Nanobody design against a PTS sugar transporter subunit IIA

The target, PTS sugar transporter subunit IIA from Anaerolineae (possibly one domain of it): MEEDFDLLLSKVVLPEAVDFNLNGLSKKDETIEHLAKLLEKAGALSSATDFIYAVEEREKQGPTYMNVQVAFPHARSASVLKAAVAFGRSERGIQYDNDFGGGLAKLIFLIAIPEEMPADAYINVLKHLARLLMQGSFREAALHALDYESLIEAIKRGEELIQD

The starting nanobody: EVQLVESGGGLVQAGGSLRLSCVASGIISDDDLLAWYRQPPGNERDWVATIVGGITSYADSVKGRFTVSRDNAKNTLYLQMNSLEPEDTATYYCWDMFRVIWGQGTLVTVSS

Computed backbone of the complex, before any changes:
């Protein structure tokens, strides 16, 4: 990839893949499965099963949990038809543990990246998300967002602070 | 392939200080998410500190005593550990989130 390609999270968080109430779920694997199925129904995945496998393989290599109660499981996979993000929120928290530690996650961003996306573009998407998630103001806004539009506004506000 | 190599571990008495280094074989920048984890003997690996951009965060057990920093010109991540306690005894690992690589670890032993 020759050009700096900005992938804005506000454009890839799909409204059909947003769930503000994960309180019926309590564990990482079932939460990833749930969000992946939302992405599949939204048309972003050719196979939720194949994508879940890719995410699980990434989870074995190291944490995708940030110790501010946020997780961003992710994978680059041939099963991803378009770059997309699913969002889930749990008031009680999801036990987001792996062999490298973890904790309760109240905000989960499941990130699906097409295999043809260049590696540096993929890393840039992850970097932008991580910088957003490190903003306390963003996390508070996401924890209290009432609907998709409020979540998108919070994302856009946080993205403005990253770009300076 | 980028590699991470920790150094600076050793034996130190309680109340003492150590500075750990993690040298990357490739270029690191402010946009990288770098972290320190530690694994106490017989226990799971625990998060210690994260740095991404100008933002740092710390586990409650180390706040006020440990400082994470980075020198991009030297491709090095640091962990300054002050007021060390025996509970800080662990192998310390550096972690690069986006490249998905761990260092080999450096052992810190804090004696009473």

The site combines the target's helical residues R58, Q61, I123, L126, K127, A130, R131 and M134 with loop residues including G62 to V68, F72 and F100. Numbering is sequential along each chain, without an antibody scheme. All structures and binding effects are computed rather than measured, and could be mistaken. Each round makes substitutions in the incumbent, the best nanobody so far.

1. The round combines D32E, I55W and V100Y. The binder's D32 (CDR1) forms a salt bridge with target K127, I55 (CDR2) rests on target M134, and V100 (CDR3) meets target R58 and Q61. The substitutions are predicted to make binding weaker. Y100 gains hydrogen bonds to the target's R58, H74 and Y122, but E32 only grazes K127 and W55 shifts to target Q135. The new bonds apparently cannot repay the losses.

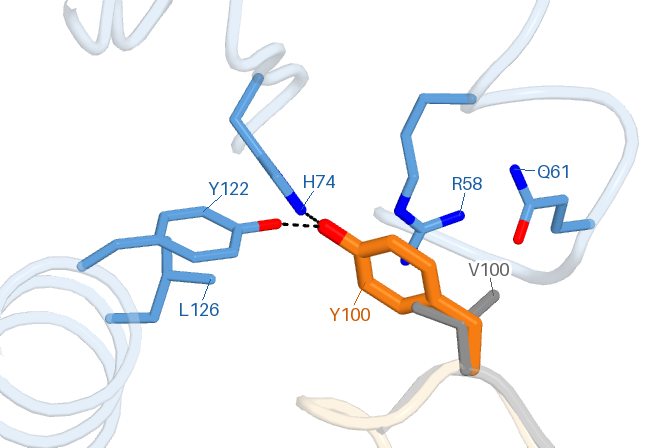
V100Y beside target R58, Q61, H74 and Y122, with the old side chain gray, the new one orange and target residues blue. Each close-up shows one of several predicted models, with close polar atoms joined by dashes; some don't hold up in repeat predictions, and the text doesn't count them.

2. Next come S29A, D32H, V52T and S57N. The binder's S29 brushes target K127, D32 pairs with it, V52 touches target M134, and S57 is free. Judged against the incumbent, the set confers diminished predicted binding. T52 keeps M134, N57 skims it and target V68, and A29 makes no contact. H32 lies against K127 without a salt bridge, a plausible cost.

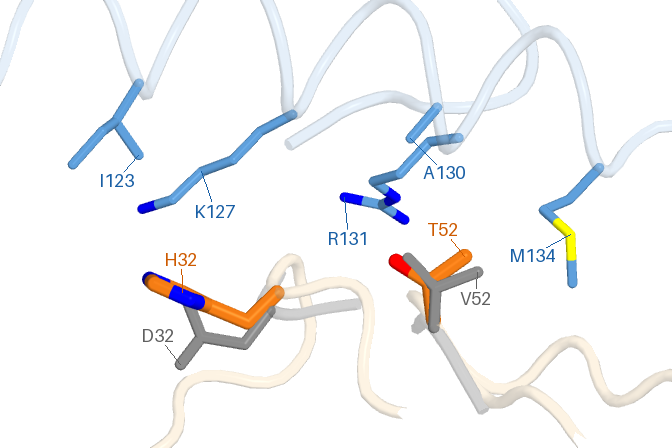
V52T and D32H near target K127 and M134.

3. L33I, G53A, M97N and V100E alter all three CDRs. L33 touches target M66, G53 is free, M97 lies across target P63, T64 and F72, and V100 meets target R58 and Q61. The computed outcome is a greatly destabilized complex. I33 moves to target A130 and A53 stays free. E100 forms a salt bridge with R58, and N97 hydrogen-bonds to the P63 backbone, but these may be poor substitutes for methionine's nonpolar cover.

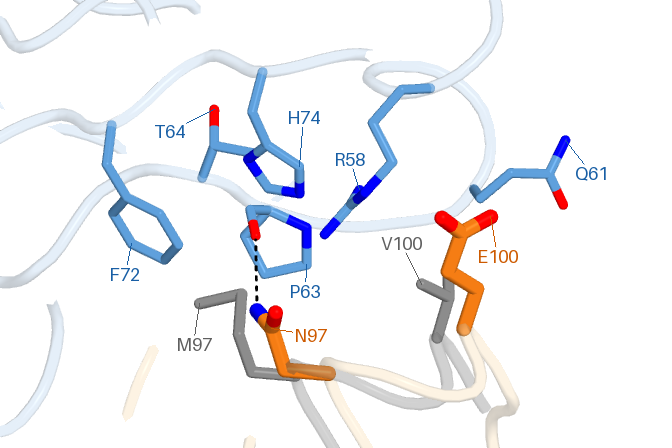
M97N and V100E near target R58, P63, T64 and F72.

4. This round tests D31L, D32P, V52I and F98L. Both aspartates touch target K127, V52 meets target M134, and F98 sits among target F72, L126, K127 and A130. In this variant, the modelled association is weaker than in the incumbent. I52 keeps M134, while L98 retains only L126 and K127. L31 and P32 leave the target, and a new salt bridge from binder D30 to K127 seems insufficient compensation.

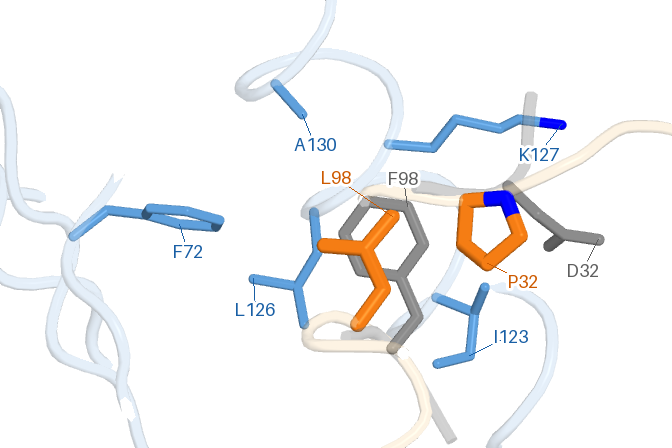
F98L and D32P near target F72, L126 and K127.

5. The substitutions are D31N, S57P, F98W and V100T. D31 touches target K127, S57 is free, F98 occupies the patch around target F72 and L126, and V100 meets target R58 and Q61. Relative to the incumbent, they are predicted to disfavor complex formation. All these contacts survive, and T100 adds a hydrogen bond to Q61, so the contacts do not explain the result.

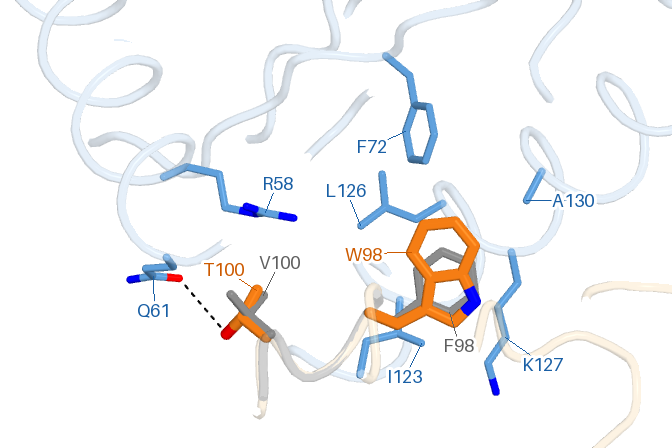
F98W and V100T near target R58, Q61, F72 and L126.

6. Here S29Y, D32M, I55V and W95F are combined. S29 and D32 face target K127, I55 touches target M134, and W95 covers target G62 and P63. Benchmarked against the incumbent, the variant ranks lower for predicted binding. V55 and F95 keep their partners, but Y29 and M32 make no lasting contact, and binder M97 slips off target P63 and T64. Either the lost charge pair or the looser loop contact could be responsible.

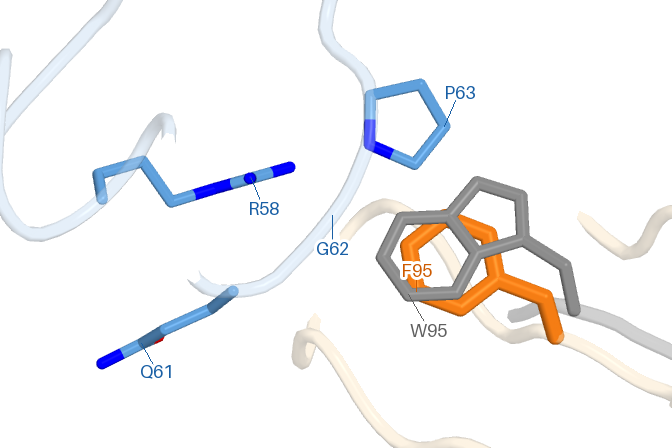
W95F beside target G62 and P63.

7. The round introduces D32E, M97L and F98G. D32 pairs with target K127, while M97 and F98 share target F72 and extend toward target P63 and L126, respectively. The changes are expected to make binding weaker. L97 keeps only F72, and G98, lacking a side chain, merely skims target I123 and L126. E32 again forms no salt bridge, suggesting that reach matters as well as charge.

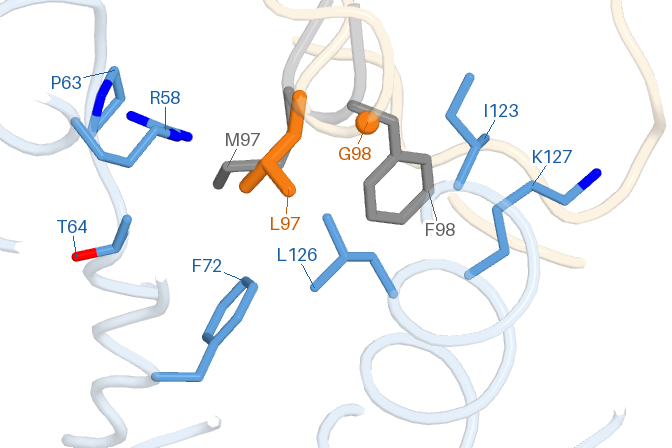
M97L and F98G near target P63, F72 and L126.

8. Consider L33A, V52T, F98L and V100A. The old residues touch, in order, the target's M66, M134, F72/L126 patch and R58/Q61 pair. Judged against the incumbent, the set confers essentially no change in predicted binding, and it is not retained. A33 loses M66, and binder M97 loses target P63 and T64. T52, L98 and A100 keep most of their predecessors' contacts, so these positions appear tolerant, although gains and losses could be cancelling.

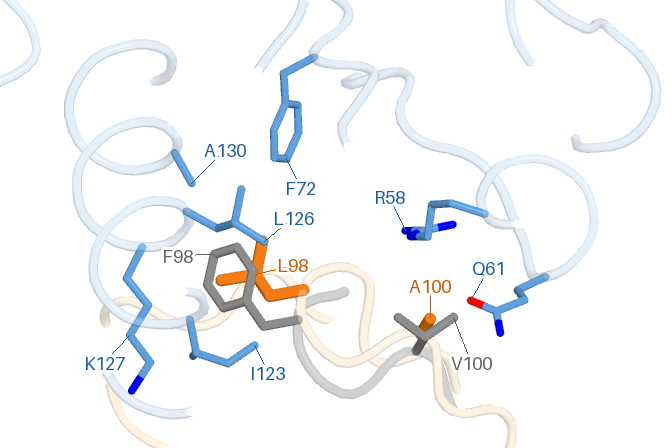
F98L and V100A near target R58, Q61, F72 and L126.

9. The substitutions are L33F, V52L and G53D. L33 touches target M66, V52 touches target M134, and G53 has no partner. The computed outcome is a stabilized complex, and this variant becomes the incumbent. F33 stays on M66, L52 spreads across the target's A130, R131 and M134, and D53 forms a salt bridge with R131. Broader nonpolar contact beside a charge pair probably helps, though no single substitution can be credited.

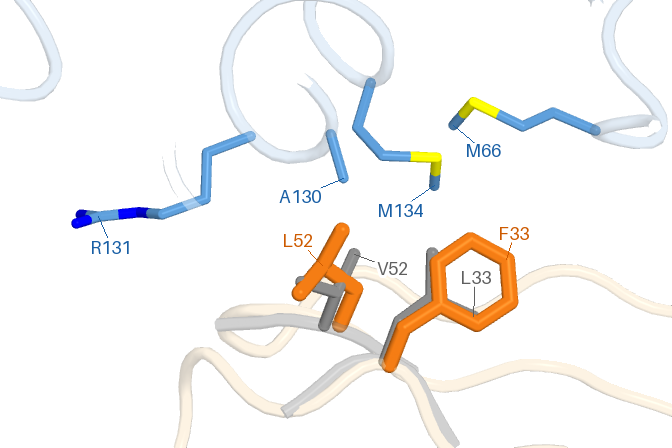
V52L and L33F near target M66, A130, R131 and M134.

10. Next are S29G, D31S, D32Y and L52I. S29 brushes target K127, both aspartates now form salt bridges with it, and L52 spans target A130, R131 and M134. In this variant, predicted binding is weaker than in the incumbent. G29 and S31 lose contact, and Y32 touches K127 without balancing its charge. I52 reaches only M134, perhaps because isoleucine branches closer to the backbone. Both regions may contribute to the decline.

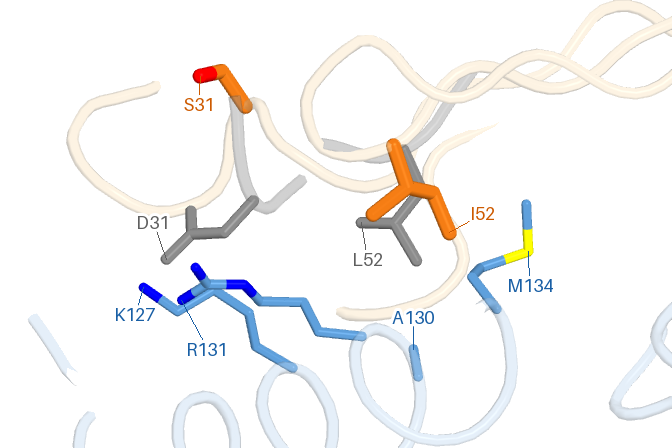
L52I and D31S near target K127, A130, R131 and M134.

11. This round makes D32G, I55T and M97V. D32 pairs with target K127 and I55 touches target M134. M97 covers target P63, T64 and F72 and has a backbone hydrogen bond to target R58. Relative to the incumbent, the set seems to disfavor complex formation in the model. T55 keeps M134, but G32 is unpaired and V97 retains only F72. The binder's L52 and F98 also lose M134 and F72, respectively, suggesting a wider loosening.

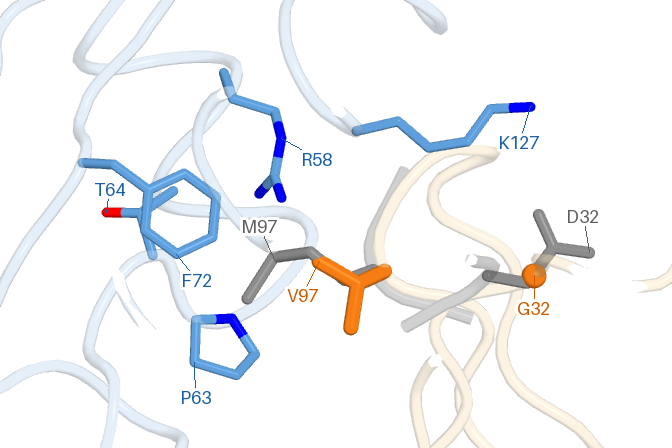
M97V and D32G near target R58, T64, F72 and K127.

12. The variant carries S29E, S57T, F98L and V100A. S29 brushes target K127, S57 is free, F98 fills the patch around target F72 and L126, and V100 meets target R58 and Q61. Benchmarked against the incumbent, it ranks higher for predicted binding and takes its place. E29 adds a salt bridge to K127, T57 skims target V68 and M134, and binder R99 gains target I123. L98 and A100 keep the main contacts. Since those two also appeared in neutral round 8, E29 is a plausible, unisolated contributor.

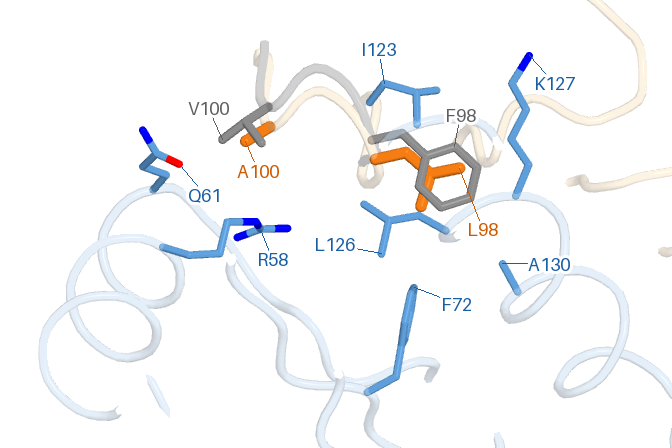
F98L and V100A beside target R58, Q61, F72, L126 and K127.

13. Now D31Y, T57F, M97V and A100G are combined. D31 pairs with target K127 and touches target R131, T57 skims target V68 and M134, M97 contacts target R58, T64 and F72, and A100 meets target R58 and Q61. The substitutions are predicted to make binding much weaker. F57 settles against V68 and M134, but V97 loses T64 and G100 only grazes its partners. Y31 disengages and binder E29 loses its salt bridge, so weakened pairing with K127 probably contributes.

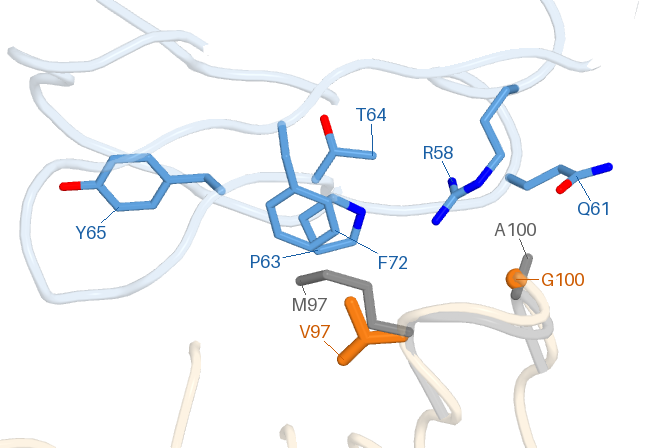
M97V and A100G near target R58, Q61, T64 and F72.

14. The round applies D32Q, L52Y, D53A and L98A. D32 and D53 pair with target K127 and R131, respectively. L52 spans target A130 to M134, and L98 meets target F72, L126 and K127. Judged against the incumbent, the set confers greatly diminished predicted binding. Y52 hydrogen-bonds to R131, but Q32 and A53 make no contact, and A98 has only glancing ones. Losing charge pairs and nonpolar bulk together likely explains the large effect.

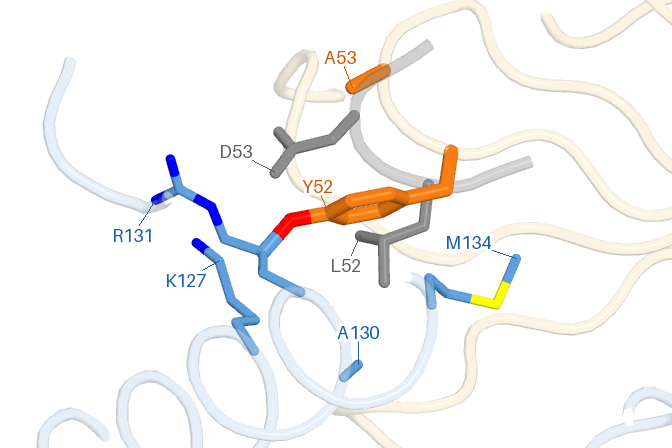
L52Y and D53A near target A130, R131 and M134.

15. The substitutions are D31A, D32G, D53N and L98H. D31 and D32 pair with target K127, D53 pairs with target R131, and L98 touches target F72, L126 and K127. The computed outcome is a strongly destabilized complex. A31 touches only R131, G32 disengages, and H98 loses F72. N53, similar to aspartate in shape but neutral, just brushes R131, consistent with charge being important on this helix.

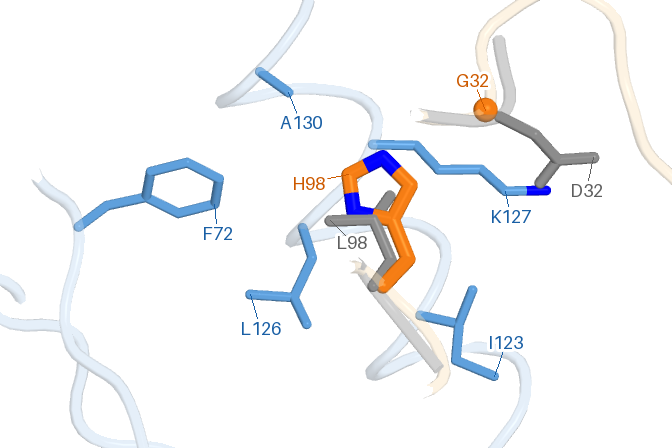
L98H and D32G near target F72, L126 and K127.

The best design comes from round 12 and carries S29E, L33F, V52L, G53D, S57T, F98L and V100A. It is predicted to bind far better than the start, with a confidently modelled interface.

Its sequence: EVQLVESGGGLVQAGGSLRLSCVASGIIEDDDFLAWYRQPPGNERDWVATILDGITTYADSVKGRFTVSRDNAKNTLYLQMNSLEPEDTATYYCWDMLRAIWGQGTLVTVSS

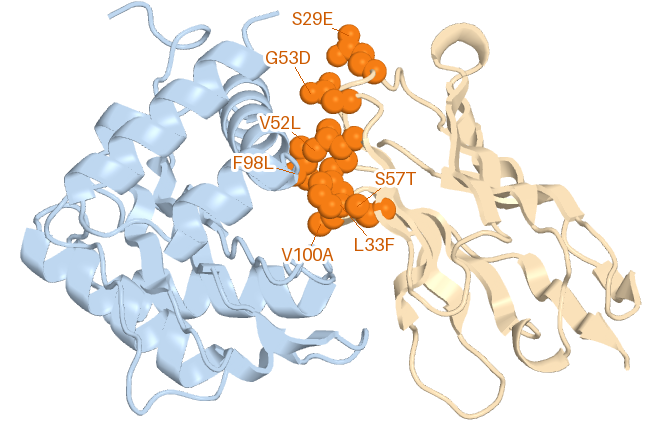
The whole final complex, with the target pale blue, the binder pale orange and side chains differing from the start as orange spheres.

The predictions favor acidic side chains facing the target's basic helix: binder E29, D31 and D32 around K127, and D53 at R131. They also favor nonpolar contact, with binder F33 on target M66, L52 and I55 on target M134, and M97 and L98 around target F72. Alanine suffices at binder position 100. The binder's W95, Y37 and W102 cover target P63, while R45 and W47 meet target F100 and N67; of these, only W95 was varied.

The predictions discourage replacing binder D31, D32 or M97, neutralizing D53, or shrinking position 98 to alanine or glycine. Every variant doing so fares worse, although always alongside other substitutions. New polar bonds from binder position 100 do not rescue the variants that carry them, so the safer course is to add contacts while preserving the existing charge pairs and nonpolar cover.